# Side-chain changes in a minibinder against a Morganella immunity protein

A tryptophan on a β-strand, with a histidine and an arginine nearby, marks the site studied on the contact-dependent growth inhibition system immunity protein of Morganella psychrotolerans. The binder was a 66-residue helical miniprotein.

Target sequence: MINLNSADNKEFKVAVDFNGDYYYFVTLFDYGLWLPDYTLDPIILTKDAEAIDLGASLKKAFFRSETTDTKSSYIFDHQENKINYEKNTKKIMALGGYKNKKAFFKNMKHCGVRQVNDLITIRPSNHVKLEAWSGECISETDCVTIPASASDEELGHAIIEGFSRCRGRQF

Starting binder: MSLKDISPEELAQKVKDILDDDDIPLFEDQQDQLIALYKELKEEIDTGIEIDYSKFVPLFDYFFGN

Every structure and binding outcome here came from computation, not from experiment. Each step was made on the parent sequence, meaning the best design up to that point, and compared with it. Changed residues always belong to the binder.

## 1. Glu28→Asp

With Glu28→Asp in helix 2, predicted affinity rose. Like glutamate, aspartate formed a hydrogen bond to target His110 and a salt bridge with target Arg123, but it also rested against the histidine. Binder Leu26 gained backbone hydrogen bonds with target Glu131 and Trp133, suggesting that the shorter acid let the preceding loop settle closer. The change was carried forward.

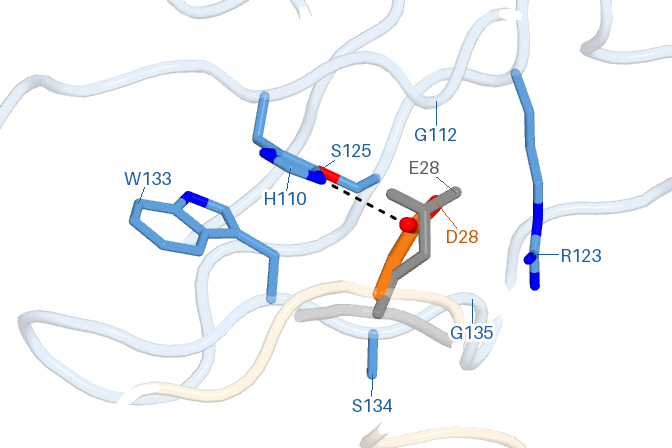
Glu28→Asp near target His110, Arg123 and Ser134, with the old side chain gray, the new one orange and target residues blue. In every panel, a dashed line is a polar contact in that particular model; only those that persist from model to model count as bonds in the text.

## 2. Asp23→Glu

Asp23→Glu, in the loop before helix 2, left predicted affinity about level. Aspartate only grazed target Lys82, and glutamate only grazed Lys82 and Glu86, so the extra length found no firm partner. The parent sequence was kept.

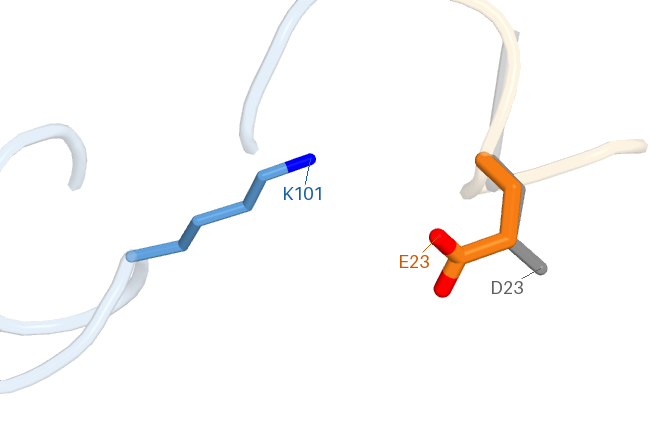
Asp23→Glu, shown with target Lys101.

## 3. Phe27→Ser + Tyr62→Leu

Predicted affinity fell sharply with Phe27→Ser + Tyr62→Leu, and the binder could not be placed reliably. In the parent sequence, loop residue Phe27 lay against target Ala15, Leu28, Pro36 and His110. Tyr62, in helix 3, nestled among target Leu33, Leu35 and Phe76 to His78, and hydrogen-bonded to Asn81. Removing both rings probably left these surfaces poorly filled, though the separate costs were unknown.

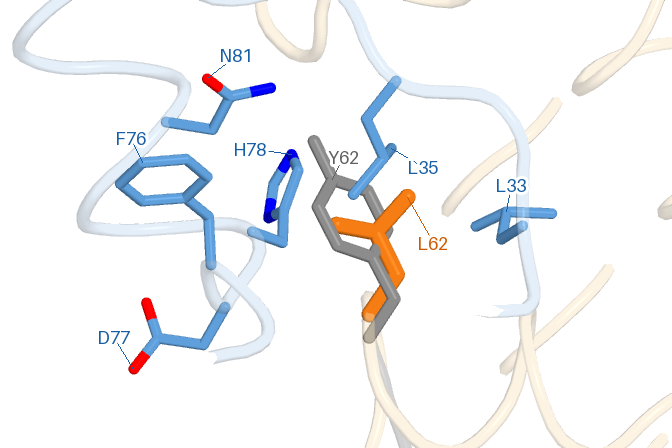
Tyr62→Leu laid onto the earlier design's pose, among target Leu33, Leu35, Phe76, His78 and Asn81.

## 4. Phe27→Tyr

The Phe27→Tyr variant was predicted to bind more tightly. The ring stayed against target Ala15, Leu28 and His110, exchanged Pro36 for Trp133, and gained a hydrogen bond to Asp17. Tyrosine plausibly suited a greasy patch with an acid at its rim. This variant became the parent sequence.

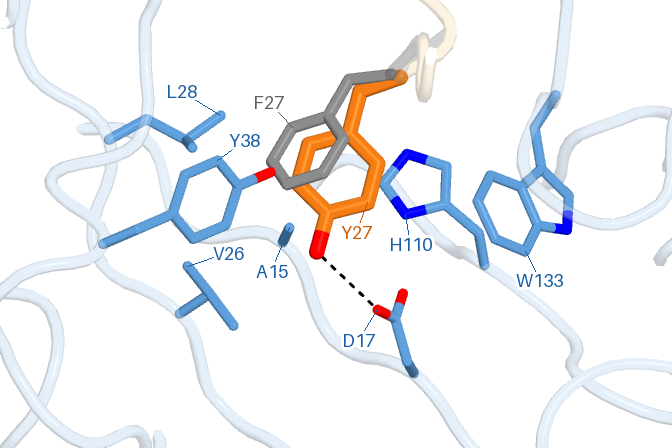
Phe27→Tyr beside target Ala15, Asp17, Leu28, His110 and Trp133.

## 5. Pro58→Val + Tyr62→Phe

Pro58→Val + Tyr62→Phe, both in helix 3, caused a large fall in predicted affinity. Valine kept proline's contact with target Gly32 and added Phe76. Phenylalanine preserved most of tyrosine's packing but, lacking a hydroxyl, lost the bond to target Asn81. Binder Tyr27 also lost its bond to target Asp17. Either the missing hydroxyl or the loss of proline's rigidity could have contributed.

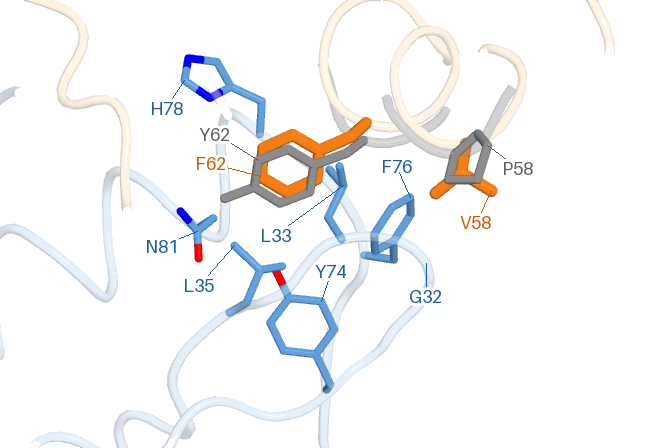
Pro58→Val + Tyr62→Phe near target Gly32, Leu33, Phe76, His78 and Asn81.

## 6. Pro25→Arg + Ile35→Lys

The binder carrying Pro25→Arg + Ile35→Lys was predicted to bind more weakly. In the loop, proline had leaned on target Lys82 and Tyr85; arginine kept Tyr85, reached Trp133 and formed a salt bridge with Asp17. In helix 2, isoleucine had rested on target Glu136, whereas lysine merely brushed Ser134. The new salt bridge apparently did not offset the losses, which included backbone bonds from the loop.

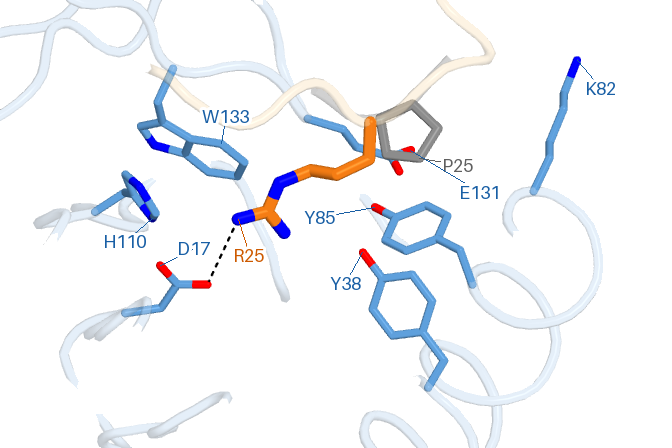
Pro25→Arg with target Asp17, Lys82, Tyr85 and Trp133.

## 7. Ile24→Ser + Tyr62→Phe

Predicted affinity fell with Ile24→Ser + Tyr62→Phe. Loop residue Ile24 had only skimmed target Lys82 and Glu131, and serine instead made a backbone hydrogen bond to Lys129. Phe62 again gave up the bond to target Asn81, while the loop lost its hold on Lys82. This step alone could not divide the cost between the changes.

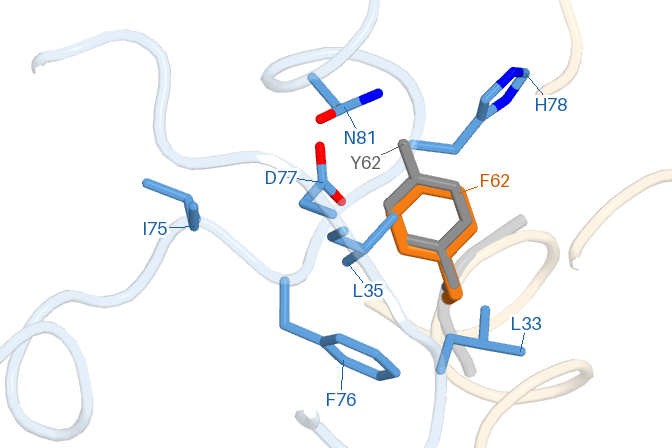
Tyr62→Phe among target Leu33, Leu35, Phe76, His78 and Asn81.

## 8. Leu26→Trp

Leu26→Trp produced a steep fall in predicted affinity. This loop position had bound through its backbone, to target Glu131 and Trp133. Tryptophan touched target Ala132 but lost those hydrogen bonds, so its bulk may have pushed the backbone out of alignment.

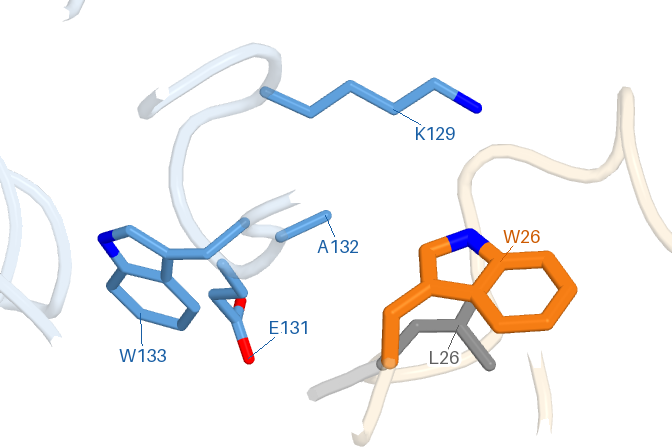
Leu26→Trp next to target Lys129, Glu131, Ala132 and Trp133.

## 9. Pro25→Arg

On its own, Pro25→Arg was predicted to bind more weakly. Arginine again paired with target Asp17 and lay along Tyr85 and Trp133, now also hydrogen-bonding to His110. However, the backbone bonds from binder Leu26 to target Glu131 and Trp133 disappeared, as did that from binder Asp23 to target Lys82. In this background, the new contacts seemed to come at the expense of the loop's fit.

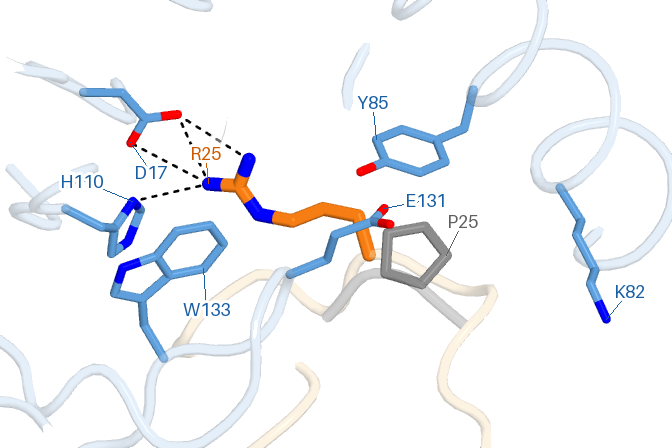
Pro25→Arg near target Asp17, Tyr85, His110, Glu131 and Trp133.

## 10. Ile24→Phe + Leu26→Lys

For Ile24→Phe + Leu26→Lys, predicted affinity fell. Phenylalanine spread over target His78, Lys82 and Tyr85, far beyond isoleucine's light touch. Lysine kept leucine's backbone bonds and reached target Ala132. Binder Asp23 and Pro25 lost contact with target Lys82, but the loop also gained salt bridges, so the contacts gave no clear explanation.

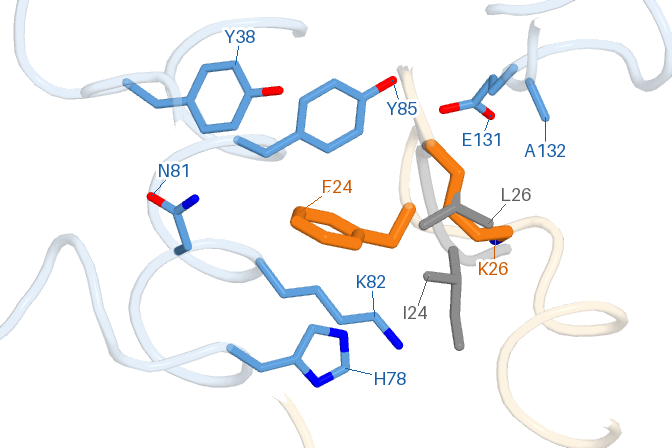
Ile24→Phe + Leu26→Lys with target His78, Lys82, Tyr85, Glu131 and Ala132.

## 11. Leu19→Met + Phe63→Tyr

Leu19→Met + Phe63→Tyr lowered predicted affinity. Methionine in helix 1 retained the backbone bond to target Lys129, and tyrosine in helix 3 sat against target His78 as phenylalanine had. Neither gained a partner, and loop contacts with target Lys82 slipped, but the cause remained unclear.

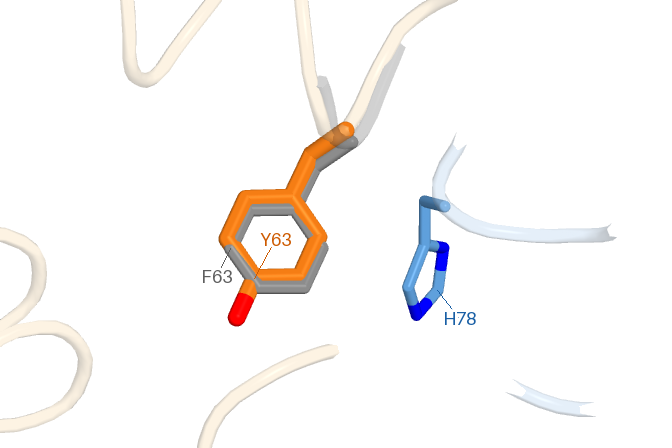
Phe63→Tyr beside target His78.

## 12. Lys39→Ser

The Lys39→Ser variant was predicted to bind more weakly. Neither residue at this helix 2 position made lasting contact with the target, although binder Pro25 and Asp29 parted from target Lys82 and Lys13, respectively. The effect was presumably indirect, perhaps because serine supports a helix less well than lysine.

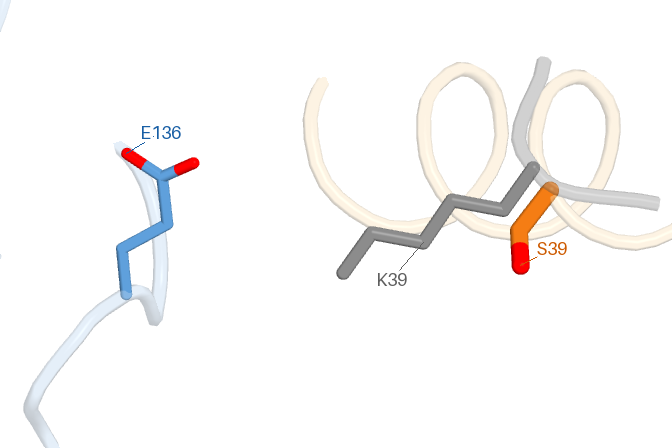
Lys39→Ser, shown with target Glu136.

## 13. Leu59→Met + Phe63→Glu

After Leu59→Met + Phe63→Glu, predicted affinity fell greatly, and no dependable binding arrangement emerged. In the parent sequence, these helix 3 residues had covered target Leu33 and His78, respectively. Putting a charge in place of a ring beside Tyr62 may have disrupted this hydrophobic face, but neither change was tested alone.

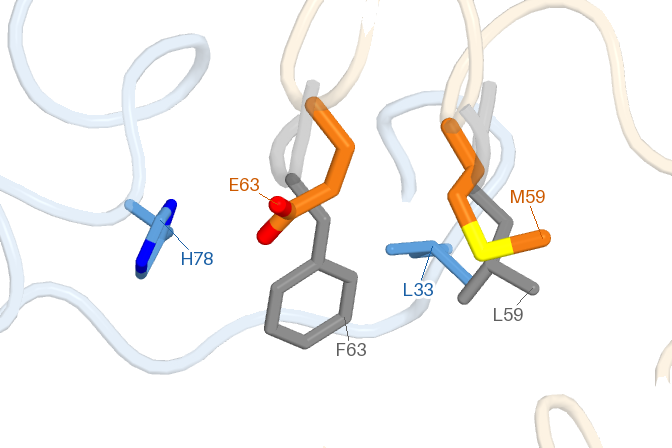
Leu59→Met + Phe63→Glu laid onto the earlier design's pose, next to target Leu33 and His78.

## 14. Ile24→Ser

Ile24→Ser alone made predicted affinity fall. Serine again bonded through its backbone to target Lys129, while binder Asp23 and Leu26 lost backbone bonds to target Lys82 and Trp133, respectively. Isoleucine may therefore have shaped the loop despite its slight contact. The fall in step 7 thus could not be assigned to Phe62.

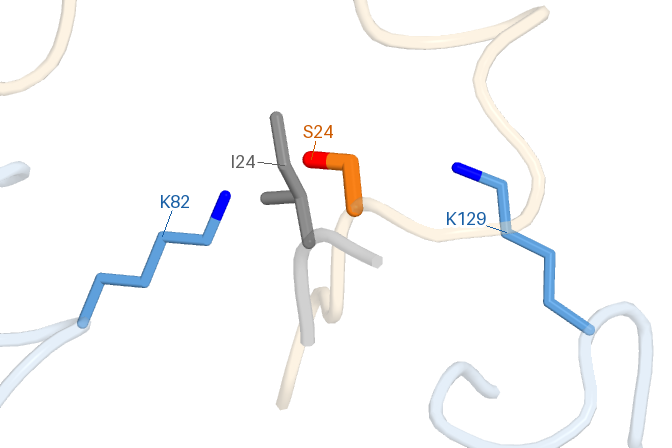
Ile24→Ser near target Lys82 and Lys129.

## 15. Asp28→Ser

With Asp28→Ser, the binder was predicted to bind much more weakly. Serine kept the hydrogen bond to target His110 and the backbone bond with Trp133, but could not form the salt bridge with Arg123. Since both acids tried here made that bridge, negative charge appeared to be the main requirement.

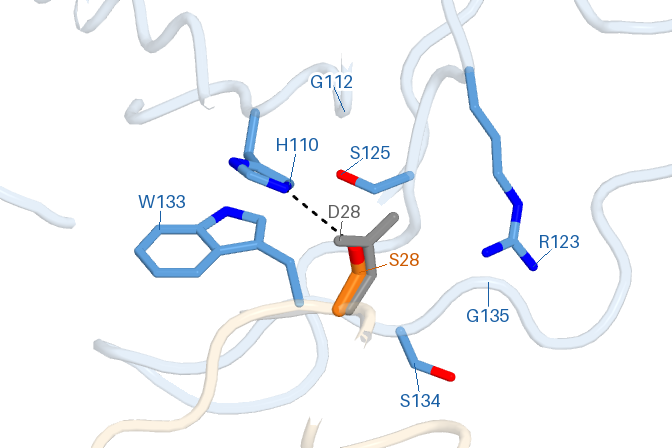
Asp28→Ser facing target His110, Arg123, Trp133 and Ser134.

## 16. Tyr62→Gln

Tyr62→Gln sent predicted affinity far down, leaving the binder's position uncertain. Glutamine can form hydrogen bonds, but it lacks the broad ring that tyrosine had set among target Leu33, Leu35, Phe76 and His78. Polarity alone evidently could not replace that packing.

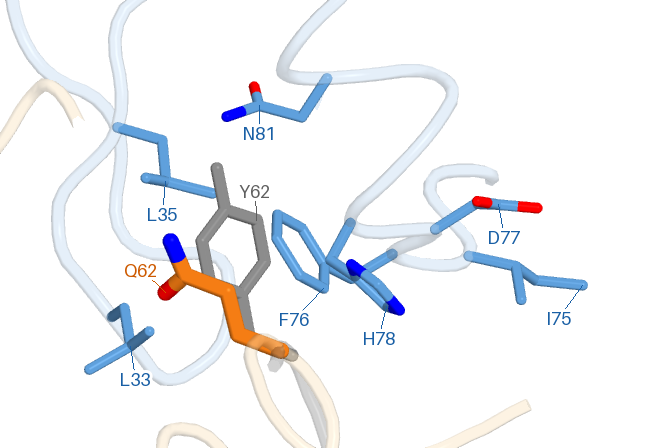
Tyr62→Gln amid target Leu33, Leu35, Phe76, His78 and Asn81.

## 17. Pro25→Arg + Gln30→Glu

With Pro25→Arg + Gln30→Glu, predicted affinity rose. Arginine contacted target Asp17, Tyr85, His110 and Trp133 as in step 9, and glutamate in helix 2 rested against target Leu35 just as glutamine had. Because Arg25 alone had lowered predicted affinity, Glu30 made the difference in that background, though its contacts did not show why. It may have balanced the added positive charge, but it was never tried without Arg25. Both changes were kept.

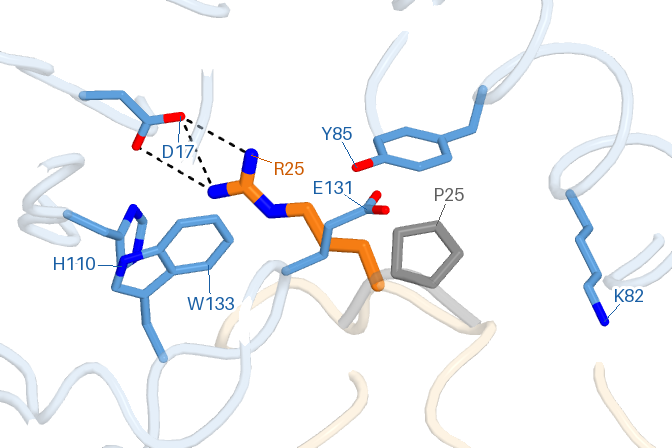
Pro25→Arg alongside target Asp17, Tyr85, His110 and Trp133.

## The resulting design and what the target favors

The best design combined Pro25→Arg + Phe27→Tyr + Glu28→Asp + Gln30→Glu. It was predicted to bind much more tightly than the starting binder, with a confidently modelled interface.

Final binder: MSLKDISPEELAQKVKDILDDDDIRLYDDEQDQLIALYKELKEEIDTGIEIDYSKFVPLFDYFFGN

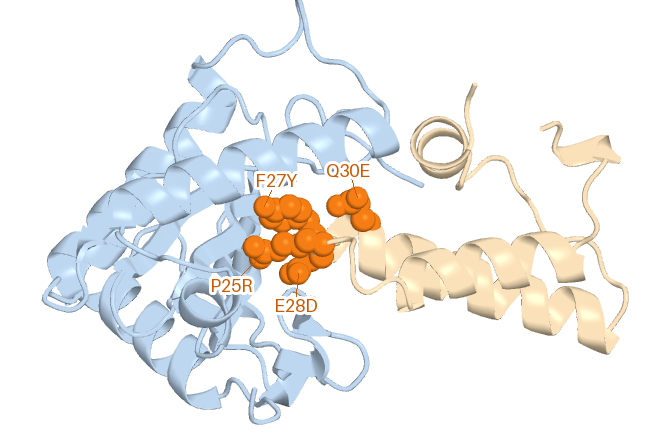
The whole final complex, with the target pale blue, the binder pale orange and side chains that differ from the start as orange spheres.

The predictions favored an acid at binder position 28, preferably aspartate, facing target His110 and Arg123; binder Asp32 also paired with that arginine. Position 27 favored tyrosine against target Ala15 and Leu28, although its bond to Asp17 did not persist in the final model. Arginine at binder position 25, reaching target Asp17 and Trp133, was favored only together with Glu30.

In helix 3, the predictions favored Tyr62, with its ring among target Leu33, Leu35, Phe76 and His78 and its hydroxyl near Asn81. Binder Pro58, Leu59 and Phe63 completed this nonpolar face, though they were only changed alongside other residues.

The predictions argued against removing the charge at binder position 28 or the ring at 62, and against tryptophan at 26. They also favored keeping binder Ile24 and Lys39, despite their minimal contact. Added contacts were no guarantee of higher predicted affinity, particularly when the loop's backbone hydrogen bonds were lost in exchange.